Notebook: a minibinder against an Xcc1710-like protein

The target was the Xcc1710-like domain-containing protein from Beggiatoa.

Target sequence: MMKLHLDGADNIYFVQAYDHDSVTIREKRYCDNLLVMPKRLEIWTATAFAALTIADFSLLTTWKPEVVLLGTADKLRFPPTEILSSLIQQGIGVEVMDRYAACRTFNILVAEGRDVAAALLFH

Starting minibinder, the first parent sequence: MSEKEELIKELRELEEDPNKEFDRVVEKYNKGEISNEQFLEKLIMVGGPKDPEEWSKVYLKLKKVLESQ

In silico complex, binder last:
């Protein structure tokens, strides 16, 4: 994948960098929980993994990605299935991983032209 | 060194050091204990690079090489 292959995707979000406290997308550093798709980015209303609710996923049911990558902060954690029910009922795939893996997987799937969403938690 | 081996080395150079889980995944793959598909999947999960953009570019090259085998 050369940079030239990505020039036609200038309007496409991808994760340029990350650290413990932030992700960088289109040269902007975000320290907030995020929802991101190839052409959409929003500060996420979810506050932390332990506080996730069904309502935190409502925007994603509107966006209707093929798959949601749930980045569960610094380490892998599995939410109760019930909070993912709206995504599951709509046939939206959900993959759970730590935030760093979610960023890497997002970049790979975006580069392959997939309609992926990353839901990134810092805590 | 083959193209595959060069790309795996390049990925490793982009990892924070140490990364024991990355190294274990590469070792299992080199021993034939996991498939190309399993290898690619596990690398994403255990990776820890500071530069995910460059890492992803190298990963995609490796994926293409492995899928062409």

Nothing here was tested for binding at the bench; the structures and the effects of every substitution are a prediction model's output.

Round 1. The substitutions were I44K, E53M and Y59D, and together they were predicted to diminish binding by a wide margin, so the parent sequence stayed. In the parent, the binder's Ile44, on helix 3, packed against the target's Thr105 and Ile108, and its backbone hydrogen-bonded to Arg104. On helix 4, Glu53 lay against Phe14 and Gln16, and Tyr59 against Ile108. The model could not place the variant reliably. Charged Lys44 and Asp59 probably suit these partly greasy contacts poorly.

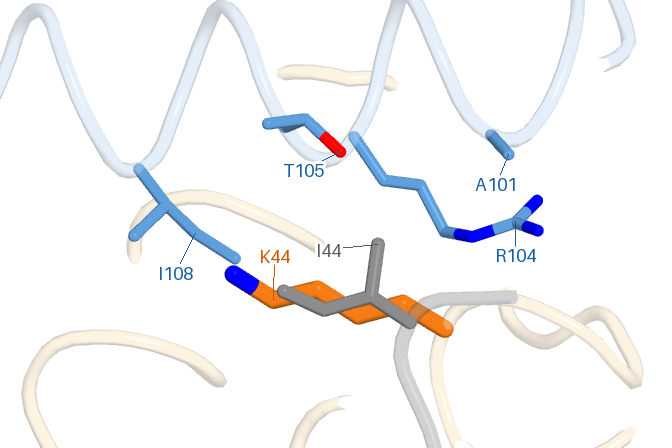
I44K, with the old side chain gray, the new one orange and target residues Ala101, Arg104, Thr105 and Ile108 blue; the variant is laid onto the earlier pose. Dashes in these pictures mark polar contacts in a single prediction; the text counts only contacts that most of the models share.

Round 2. G48A, P52R and Y59F were introduced together. The predicted effect was strongly negative, and the parent sequence was kept. The binder's Pro52, at the start of helix 4, had packed on the target's Val15, Gln16, Ala17 and Tyr18, while Gly48, in the preceding loop, made only glancing contact with Tyr18 and Arg104. No trustworthy pose came back. A long, charged arginine is a likely misfit against Val15 and Ala17, though the other two changes may have contributed.

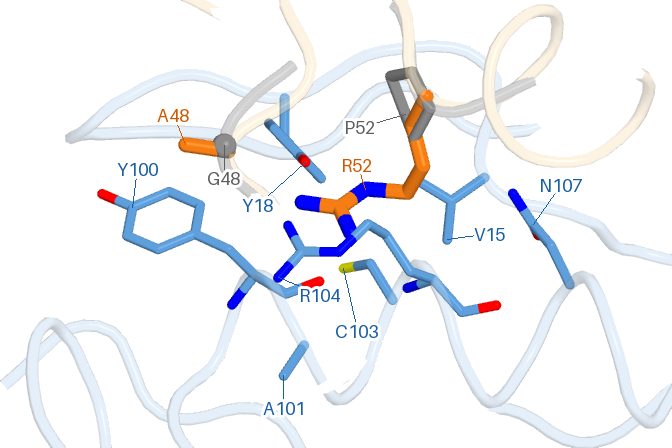
P52R and G48A, laid onto the earlier pose, near target residues Val15, Tyr18, Cys103 and Arg104.

Round 3. The substitutions were E33K, I44L and P52L. Predicted affinity was plainly higher, and this triple variant became the parent sequence. The binder's Leu52 now packed on the target's Val15, Tyr18, Cys103 and Arg104, and its backbone gained a hydrogen bond with that of Gln16. Leu44 kept its backbone bond to Arg104 and packed on Arg104 and Thr105. Residue 33 touched nothing steadily before or after. Leucine's flexible, nonpolar side chain may suit the mixed surface at position 52, but the gain belongs to the set.

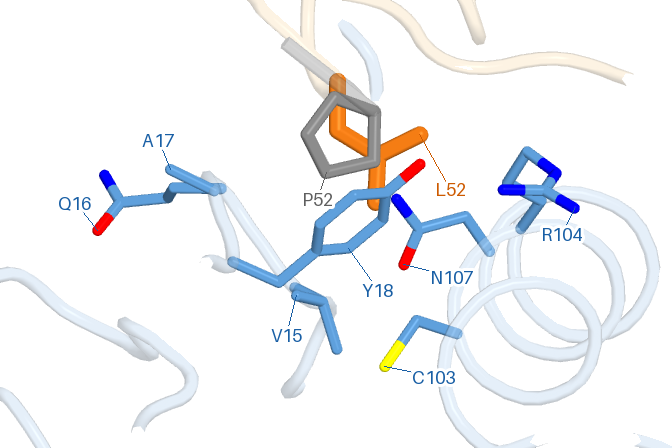
P52L beside target residues Val15, Gln16, Tyr18, Cys103 and Arg104.

Round 4. L44V, G47M and W55F were tried next and were predicted to diminish binding, so the parent sequence did not change. The binder's Val44 kept its backbone bond to the target's Arg104 and packed on Thr105 and Ile108. Met47, in the loop, also kept a backbone bond to Arg104, and Phe55 packed on Arg104 and Ile108. Elsewhere, the backbone bonds from Leu52 and Glu53 to Gln16 disappeared, as did Leu52's packing on Cys103. Those losses may outweigh the local gains.

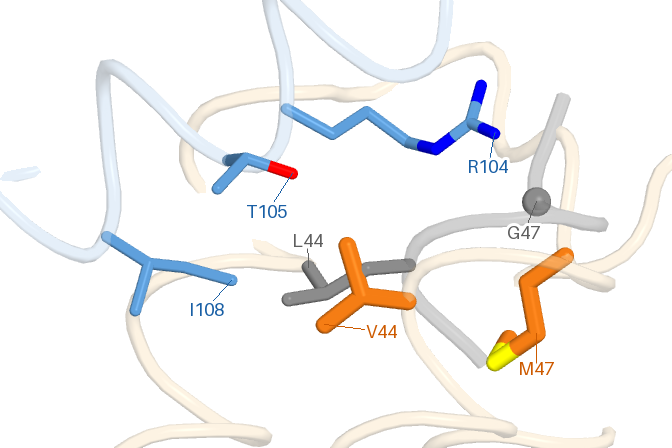
L44V and G47M near target residues Arg104, Thr105 and Ile108.

Round 5. With L43E, P49I and W55Y, predicted affinity was much lower, and the parent sequence was retained. The binder's Leu43 and its glutamate replacement both only grazed the target's Arg104. Ile49, in the loop, packed more fully on Tyr18 and Arg104 than proline had, and Tyr55 still lay on Arg104. A backbone bond to Arg104 moved from Met45 to Val46. These contacts do not account for so large a drop.

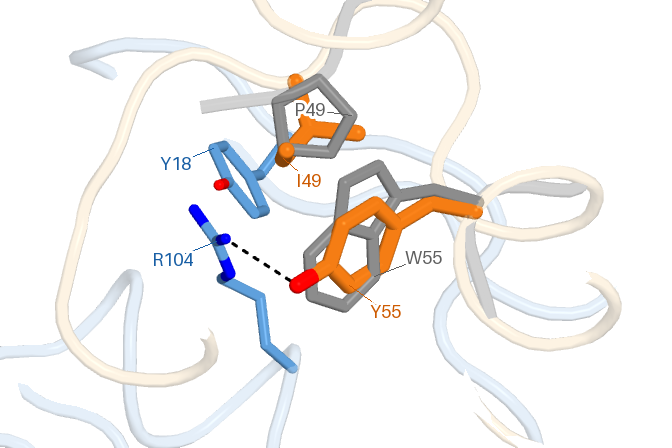
P49I and W55Y beside target residues Tyr18 and Arg104.

Round 6. L44E, P49W and S56W went in together, and the model predicted a large negative effect; the parent sequence stood. In it, the binder's Leu44 packed on the target's Arg104 and Thr105, Pro49 sat lightly near Tyr18 and Arg104, and Ser56, on helix 4, hydrogen-bonded to Asn107. The variant had no dependable placement. Trp56 brings far more bulk than serine, which may be hard to fit where a small polar side chain had met Asn107.

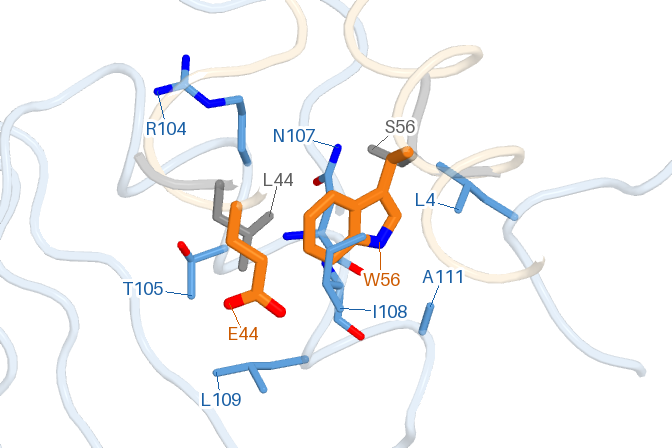
L44E and S56W, laid onto the earlier pose, near target residues Arg104, Thr105, Asn107 and Ile108.

Round 7. The substitutions L60A, K61R and K63R were predicted to diminish binding severely. The parent sequence remained in place. The binder's Leu60, on helix 4, had packed on the target's Ile108 and Ala111; Ala60 merely brushed Met2 and Ile108. Arg63 kept the salt bridge to Glu112 but lost lysine's packing on Ile108 and Glu112, and Arg61 only grazed Met2. The short alanine probably left nonpolar surface uncovered.

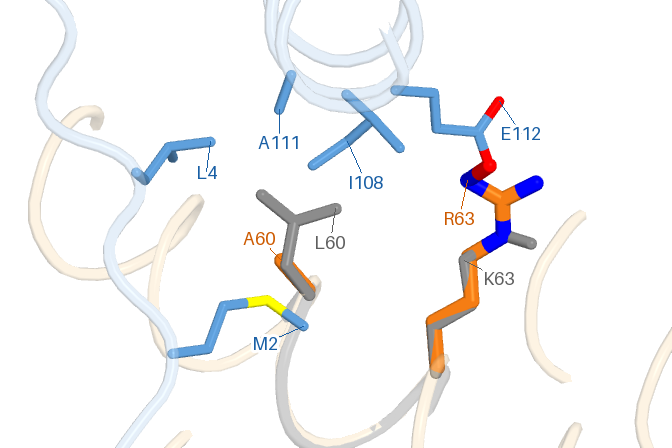
L60A and K63R near target residues Met2, Ile108, Ala111 and Glu112.

Round 8. L52A, W55F and L60K were combined, and predicted affinity fell sharply, leaving the parent sequence as it was. The binder's Ala52 kept its backbone bond with the target's Gln16 and still touched Val15 and Tyr18, but lost Cys103 and Arg104. Phe55 continued to pack on Arg104. Lys60 had only faint contact with Ile108 and Ala111. Reduced nonpolar contact at positions 52 and 60 is a plausible cause, despite a new salt bridge from the binder's Glu15 to Arg104.

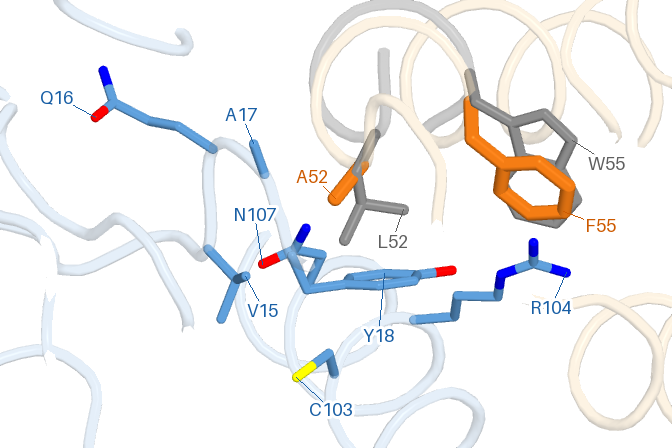
L52A and W55F beside target residues Val15, Gln16, Tyr18, Cys103 and Arg104.

Round 9. The set was P49Q, L52P and K57F; its predicted effect was heavily negative, and the parent sequence carried on. The binder's Pro52 packed on the target's Gln16, Ala17 and Tyr18, but gave up leucine's contacts with Val15, Cys103 and Arg104 and its backbone bond with Gln16. Ser56 also lost its hydrogen bond to Asn107. Gln49 still met Tyr18 and Arg104 only lightly, and Phe57 found no steady partner. Losing Leu52's broader contact probably hurt.

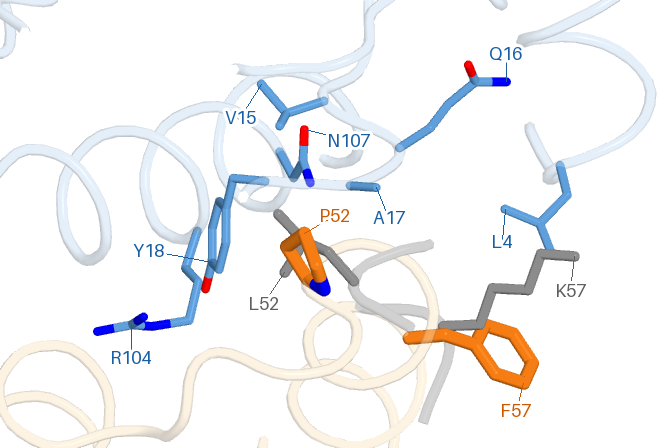
L52P and K57F near target residues Leu4, Val15, Gln16, Tyr18 and Arg104.

Round 10. L44Y, P49M and S56Y were substituted at once. Binding was predicted to diminish greatly, so the parent sequence was unchanged. Before the swap, the binder's Leu44 packed on the target's Arg104 and Thr105, and Ser56 hydrogen-bonded to Asn107. The model gave no reliable pose for the variant. Tyrosine is much larger than either leucine or serine, so crowding is a reasonable suspicion, though the rounds cannot separate these positions from Met49.

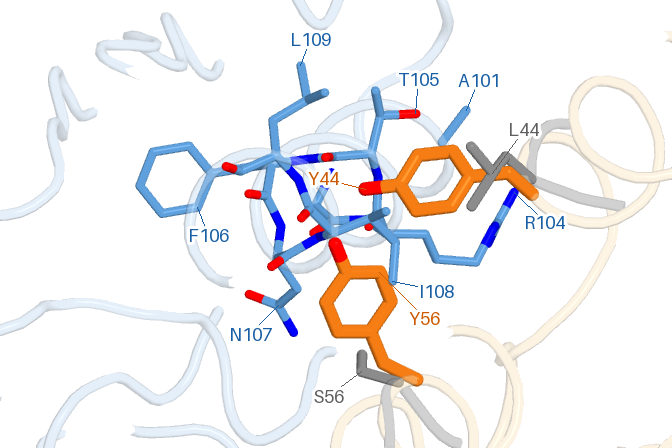
L44Y and S56Y, laid onto the earlier pose, near target residues Arg104, Thr105, Asn107 and Ile108.

Round 11. G47D, E53N and K57W gave a lower predicted affinity, and the parent sequence held. The binder's Asp47 lost the backbone bond that Gly47 had made to the target's Arg104 and barely met that residue. Asn53 kept its backbone bond with Gln16 and packed there, while giving up Glu53's contact with Leu4. Trp57 newly packed on Leu4. That extra aromatic contact evidently did not compensate, perhaps because the loop had lost its hold on Arg104.

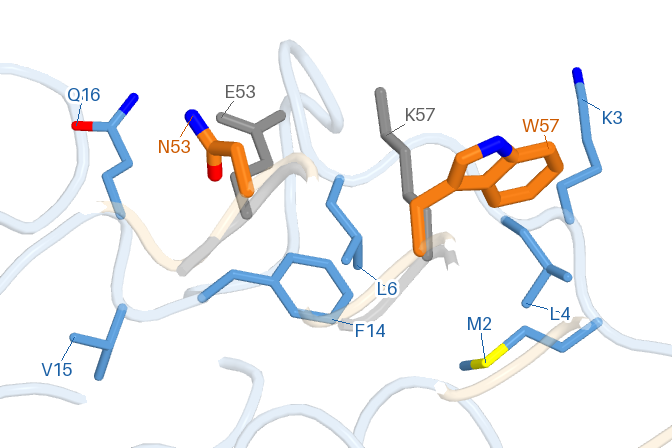
E53N and K57W beside target residues Leu4, Phe14, Val15 and Gln16.

Round 12. The changes were L52F, S56A and K57E, with a strongly negative predicted effect; the parent sequence was kept. The binder's Phe52 touched more of the target than leucine had, adding Gln16 and Ala17, and Glu57 packed on Lys3 and Leu4 and hydrogen-bonded to Leu4's backbone. But Ala56 lost the bond to Asn107, and Leu44 and Met45 lost their backbone bonds to Arg104. Phenylalanine's bulk may have disturbed the neighboring helix.

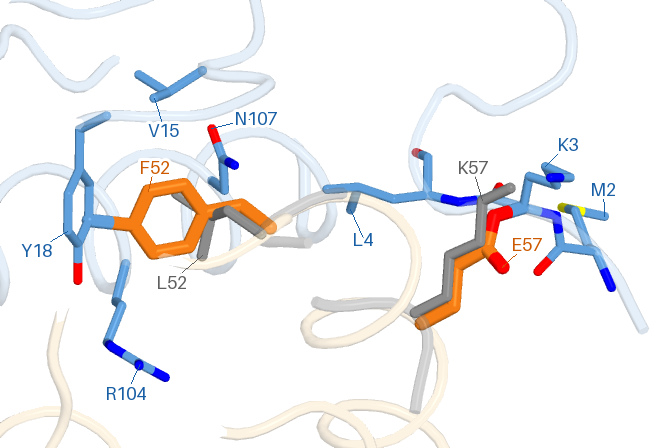
L52F and K57E near target residues Lys3, Leu4, Val15, Tyr18 and Arg104.

Round 13. L44V, E53Y and Y59Q were predicted to diminish binding, and the parent sequence stayed put. The binder's Val44 preserved leucine's listed contacts with the target's Arg104 and Thr105, and Gln59 still packed on Ile108. Tyr53 turned to new partners, packing on Leu6 and Asp7 and hydrogen-bonding to their backbone. Meanwhile, the backbone bonds to Gln16 from positions 52 and 53 were gone. Trading those for the new tyrosine contacts may have been a poor exchange.

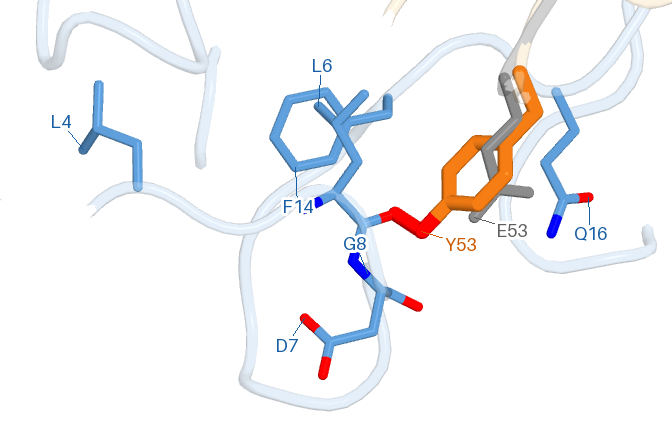
E53Y beside target residues Leu6, Asp7, Phe14 and Gln16.

Round 14. With G48R, P49A and E53R, predicted affinity was plainly higher, and the variant became the new parent sequence. The backbone of the binder's Ala49 now hydrogen-bonded to the target's Tyr18, and neighboring Lys50 packed on Tyr18 and formed a backbone-to-backbone bond with it. Arg53 packed on Gln16, replacing glutamate's packing on Leu4 and its backbone bond. Arg48 still made only light contact. The firmer loop contact with Tyr18 may explain the gain, but no single substitution was isolated.

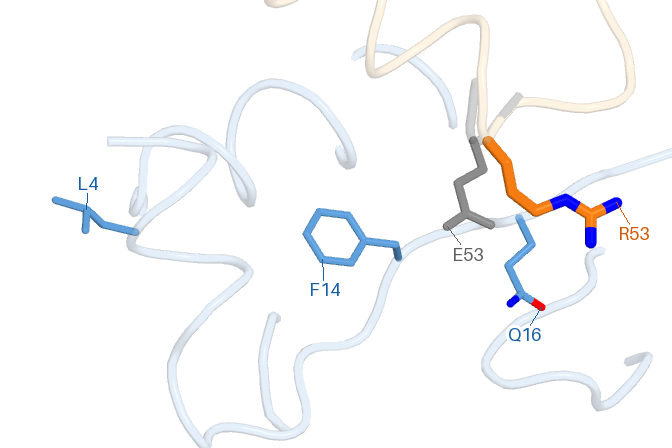
E53R near target residues Leu4, Phe14 and Gln16.

Round 15. L44I, L52M and Y59R were tested on the new parent sequence, which survived: predicted affinity was far lower. The binder's Leu44 had packed on the target's Arg104 and Thr105, Leu52 on Val15, Tyr18, Cys103 and Arg104, and Tyr59 on Ile108. No secure placement was found for the variant. Arginine puts a charge beside nonpolar Ile108, a likely cost; the isoleucine and methionine changes are milder, and their shares are unknown.

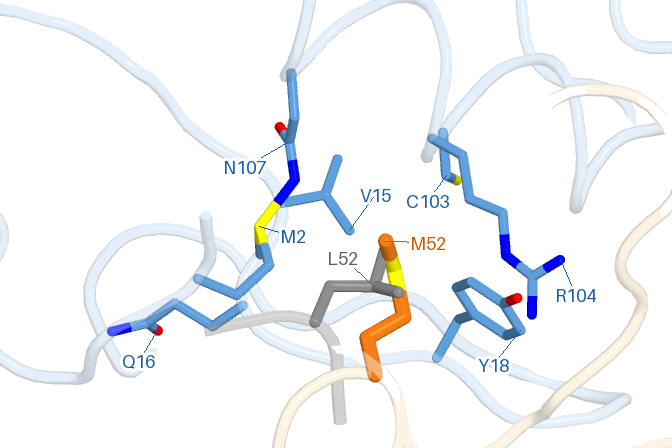
L52M beside target residues Val15, Gln16, Tyr18, Cys103 and Arg104.

Round 16. R48K, K50Y and S56Q were predicted to diminish binding by a large amount, so the parent sequence was not replaced. Yet the listed contacts survived. The binder's Lys48 remained near the target's Tyr18 and Arg104, Tyr50 kept both its packing and its backbone bond with Tyr18, and Gln56 held the hydrogen bond to Asn107 while adding packing there. Nothing in these contacts explains the result.

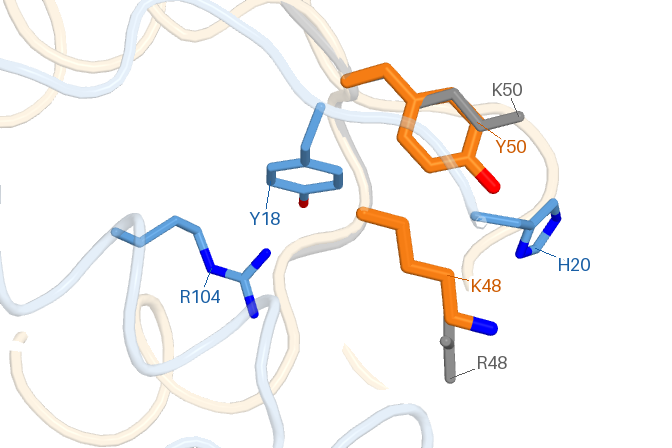
K50Y and R48K near target residues Tyr18, His20 and Arg104.

Round 17. M45G, K57R and L60F had a strongly negative predicted effect; the parent sequence remained. The binder's Met45, on helix 3, had packed on the target's Ala101, which Gly45 barely reached. Phe60 packed on Met2 and Leu4 but no longer on Ile108 or Ala111, and Arg57 made only light contact with Leu4 and Leu6. The Lys50 backbone bond with Tyr18 also vanished. Glycine's missing side chain probably removed useful nonpolar contact.

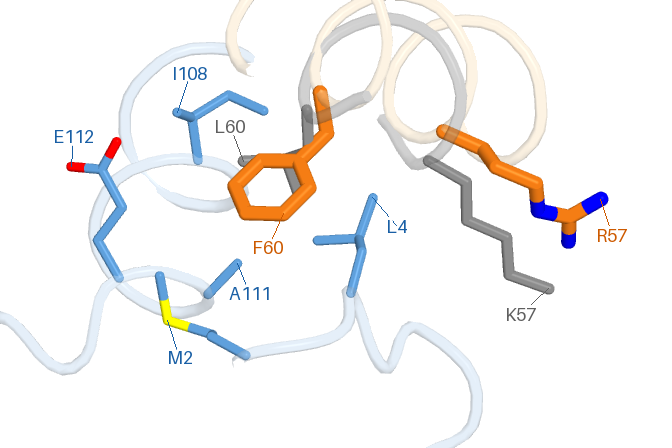
L60F and K57R near target residues Met2, Leu4, Ile108 and Ala111.

Round 18. The trio M45F, A49S and R53Q lowered predicted affinity, and the parent sequence was left alone. Locally, contacts grew: the binder's Phe45 packed on the target's Met97 as well as Ala101, Ser49 added a hydrogen bond to Arg104, and Gln53 gained a backbone bond with Gln16. However, Leu44 and Gly47 lost their backbone bonds to Arg104, and Leu44 left Thr105. The larger Phe45 may have shifted helix 3.

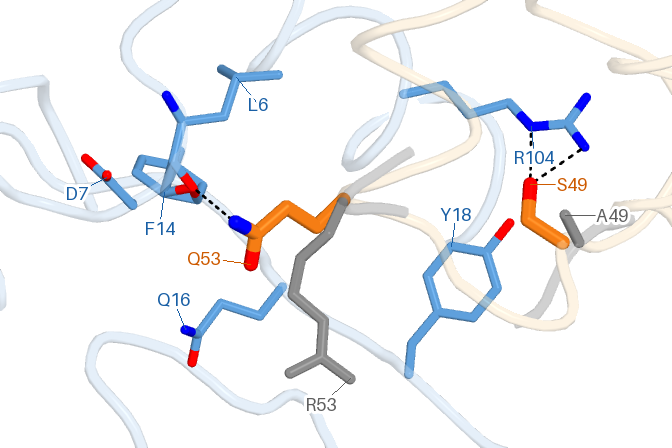
R53Q and A49S beside target residues Phe14, Gln16, Tyr18 and Arg104.

Round 19. L43E, L44F and L52R were predicted to diminish binding markedly, and the parent sequence was retained. It had the binder's Leu44 packed on the target's Arg104 and Thr105, and Leu52 spanning Val15, Tyr18, Cys103 and Arg104 with a backbone bond to Gln16. The variant could not be positioned with any assurance. Putting charged arginine in place of nonpolar Leu52 is the likeliest problem, but three changes came at once.

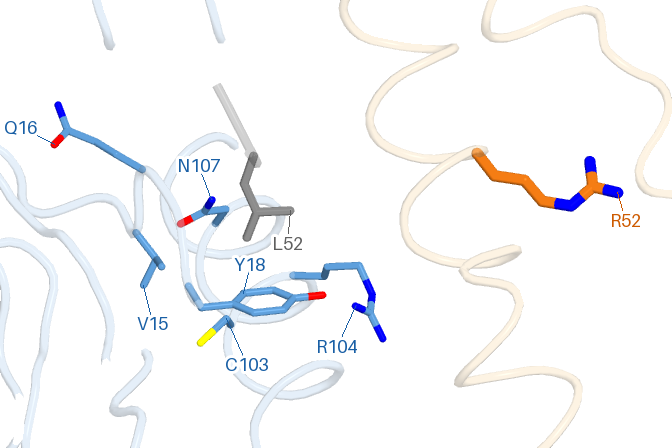
L52R, laid onto the earlier pose, near target residues Val15, Gln16, Tyr18, Cys103 and Arg104.

The best design overall was the parent sequence from round 14. It carries E33K, I44L, G48R, P49A, P52L and E53R, and its predicted affinity is much higher than the starting design's.

Final sequence: MSEKEELIKELRELEEDPNKEFDRVVEKYNKGKISNEQFLEKLLMVGRAKDLREWSKVYLKLKKVLESQ

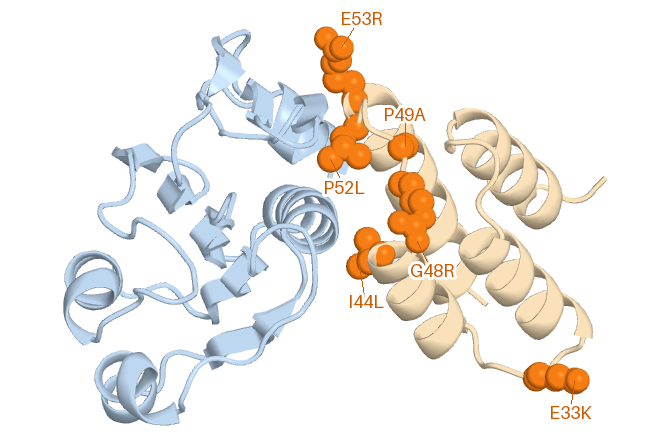
The whole final complex, with the target pale blue, the binder pale orange and the side chains that differ from the start shown as orange spheres.

What this target wants from a binder, according to the predictions, is a nonpolar helical face set around Arg104, with a loop that meets Tyr18 through its backbone. Position 52 is central: leucine spans Val15, Tyr18, Cys103 and Arg104, while every set carrying proline, alanine, phenylalanine, methionine or arginine there fared worse than its leucine parent. At 44, leucine is favored; valine came with smaller losses than lysine, glutamate, tyrosine or phenylalanine, though always in company. Position 60 favors leucine against Ile108 and Ala111, with alanine, lysine and phenylalanine all in losing sets.

Met45 suits the small Ala101; neither glycine nor phenylalanine appeared in an improved design. Trp55 offers Arg104 a broad aromatic surface, and Tyr59 covers Ile108, but their replacements were never tested alone. In the loop, Gly47 and Ala49 are favored for their backbone bonds to Arg104 and Tyr18, and larger side chains at 49 brought no gain. Ser56 supplies a small polar partner for Asn107; keeping that bond with glutamine was not enough. Arg53 beside Gln16 belonged to the improved set, and Lys63 should stay positive to pair with Glu112.

The predictions advise against charge at 44, 52 or 60, and against judging a substitution by new contacts alone, since several variants gained them and still lost ground. One opening remains untested: the binder's Glu67 lies near the target's Glu112, where like charges should repel, so a neutral or positive side chain there is a reasonable idea to model.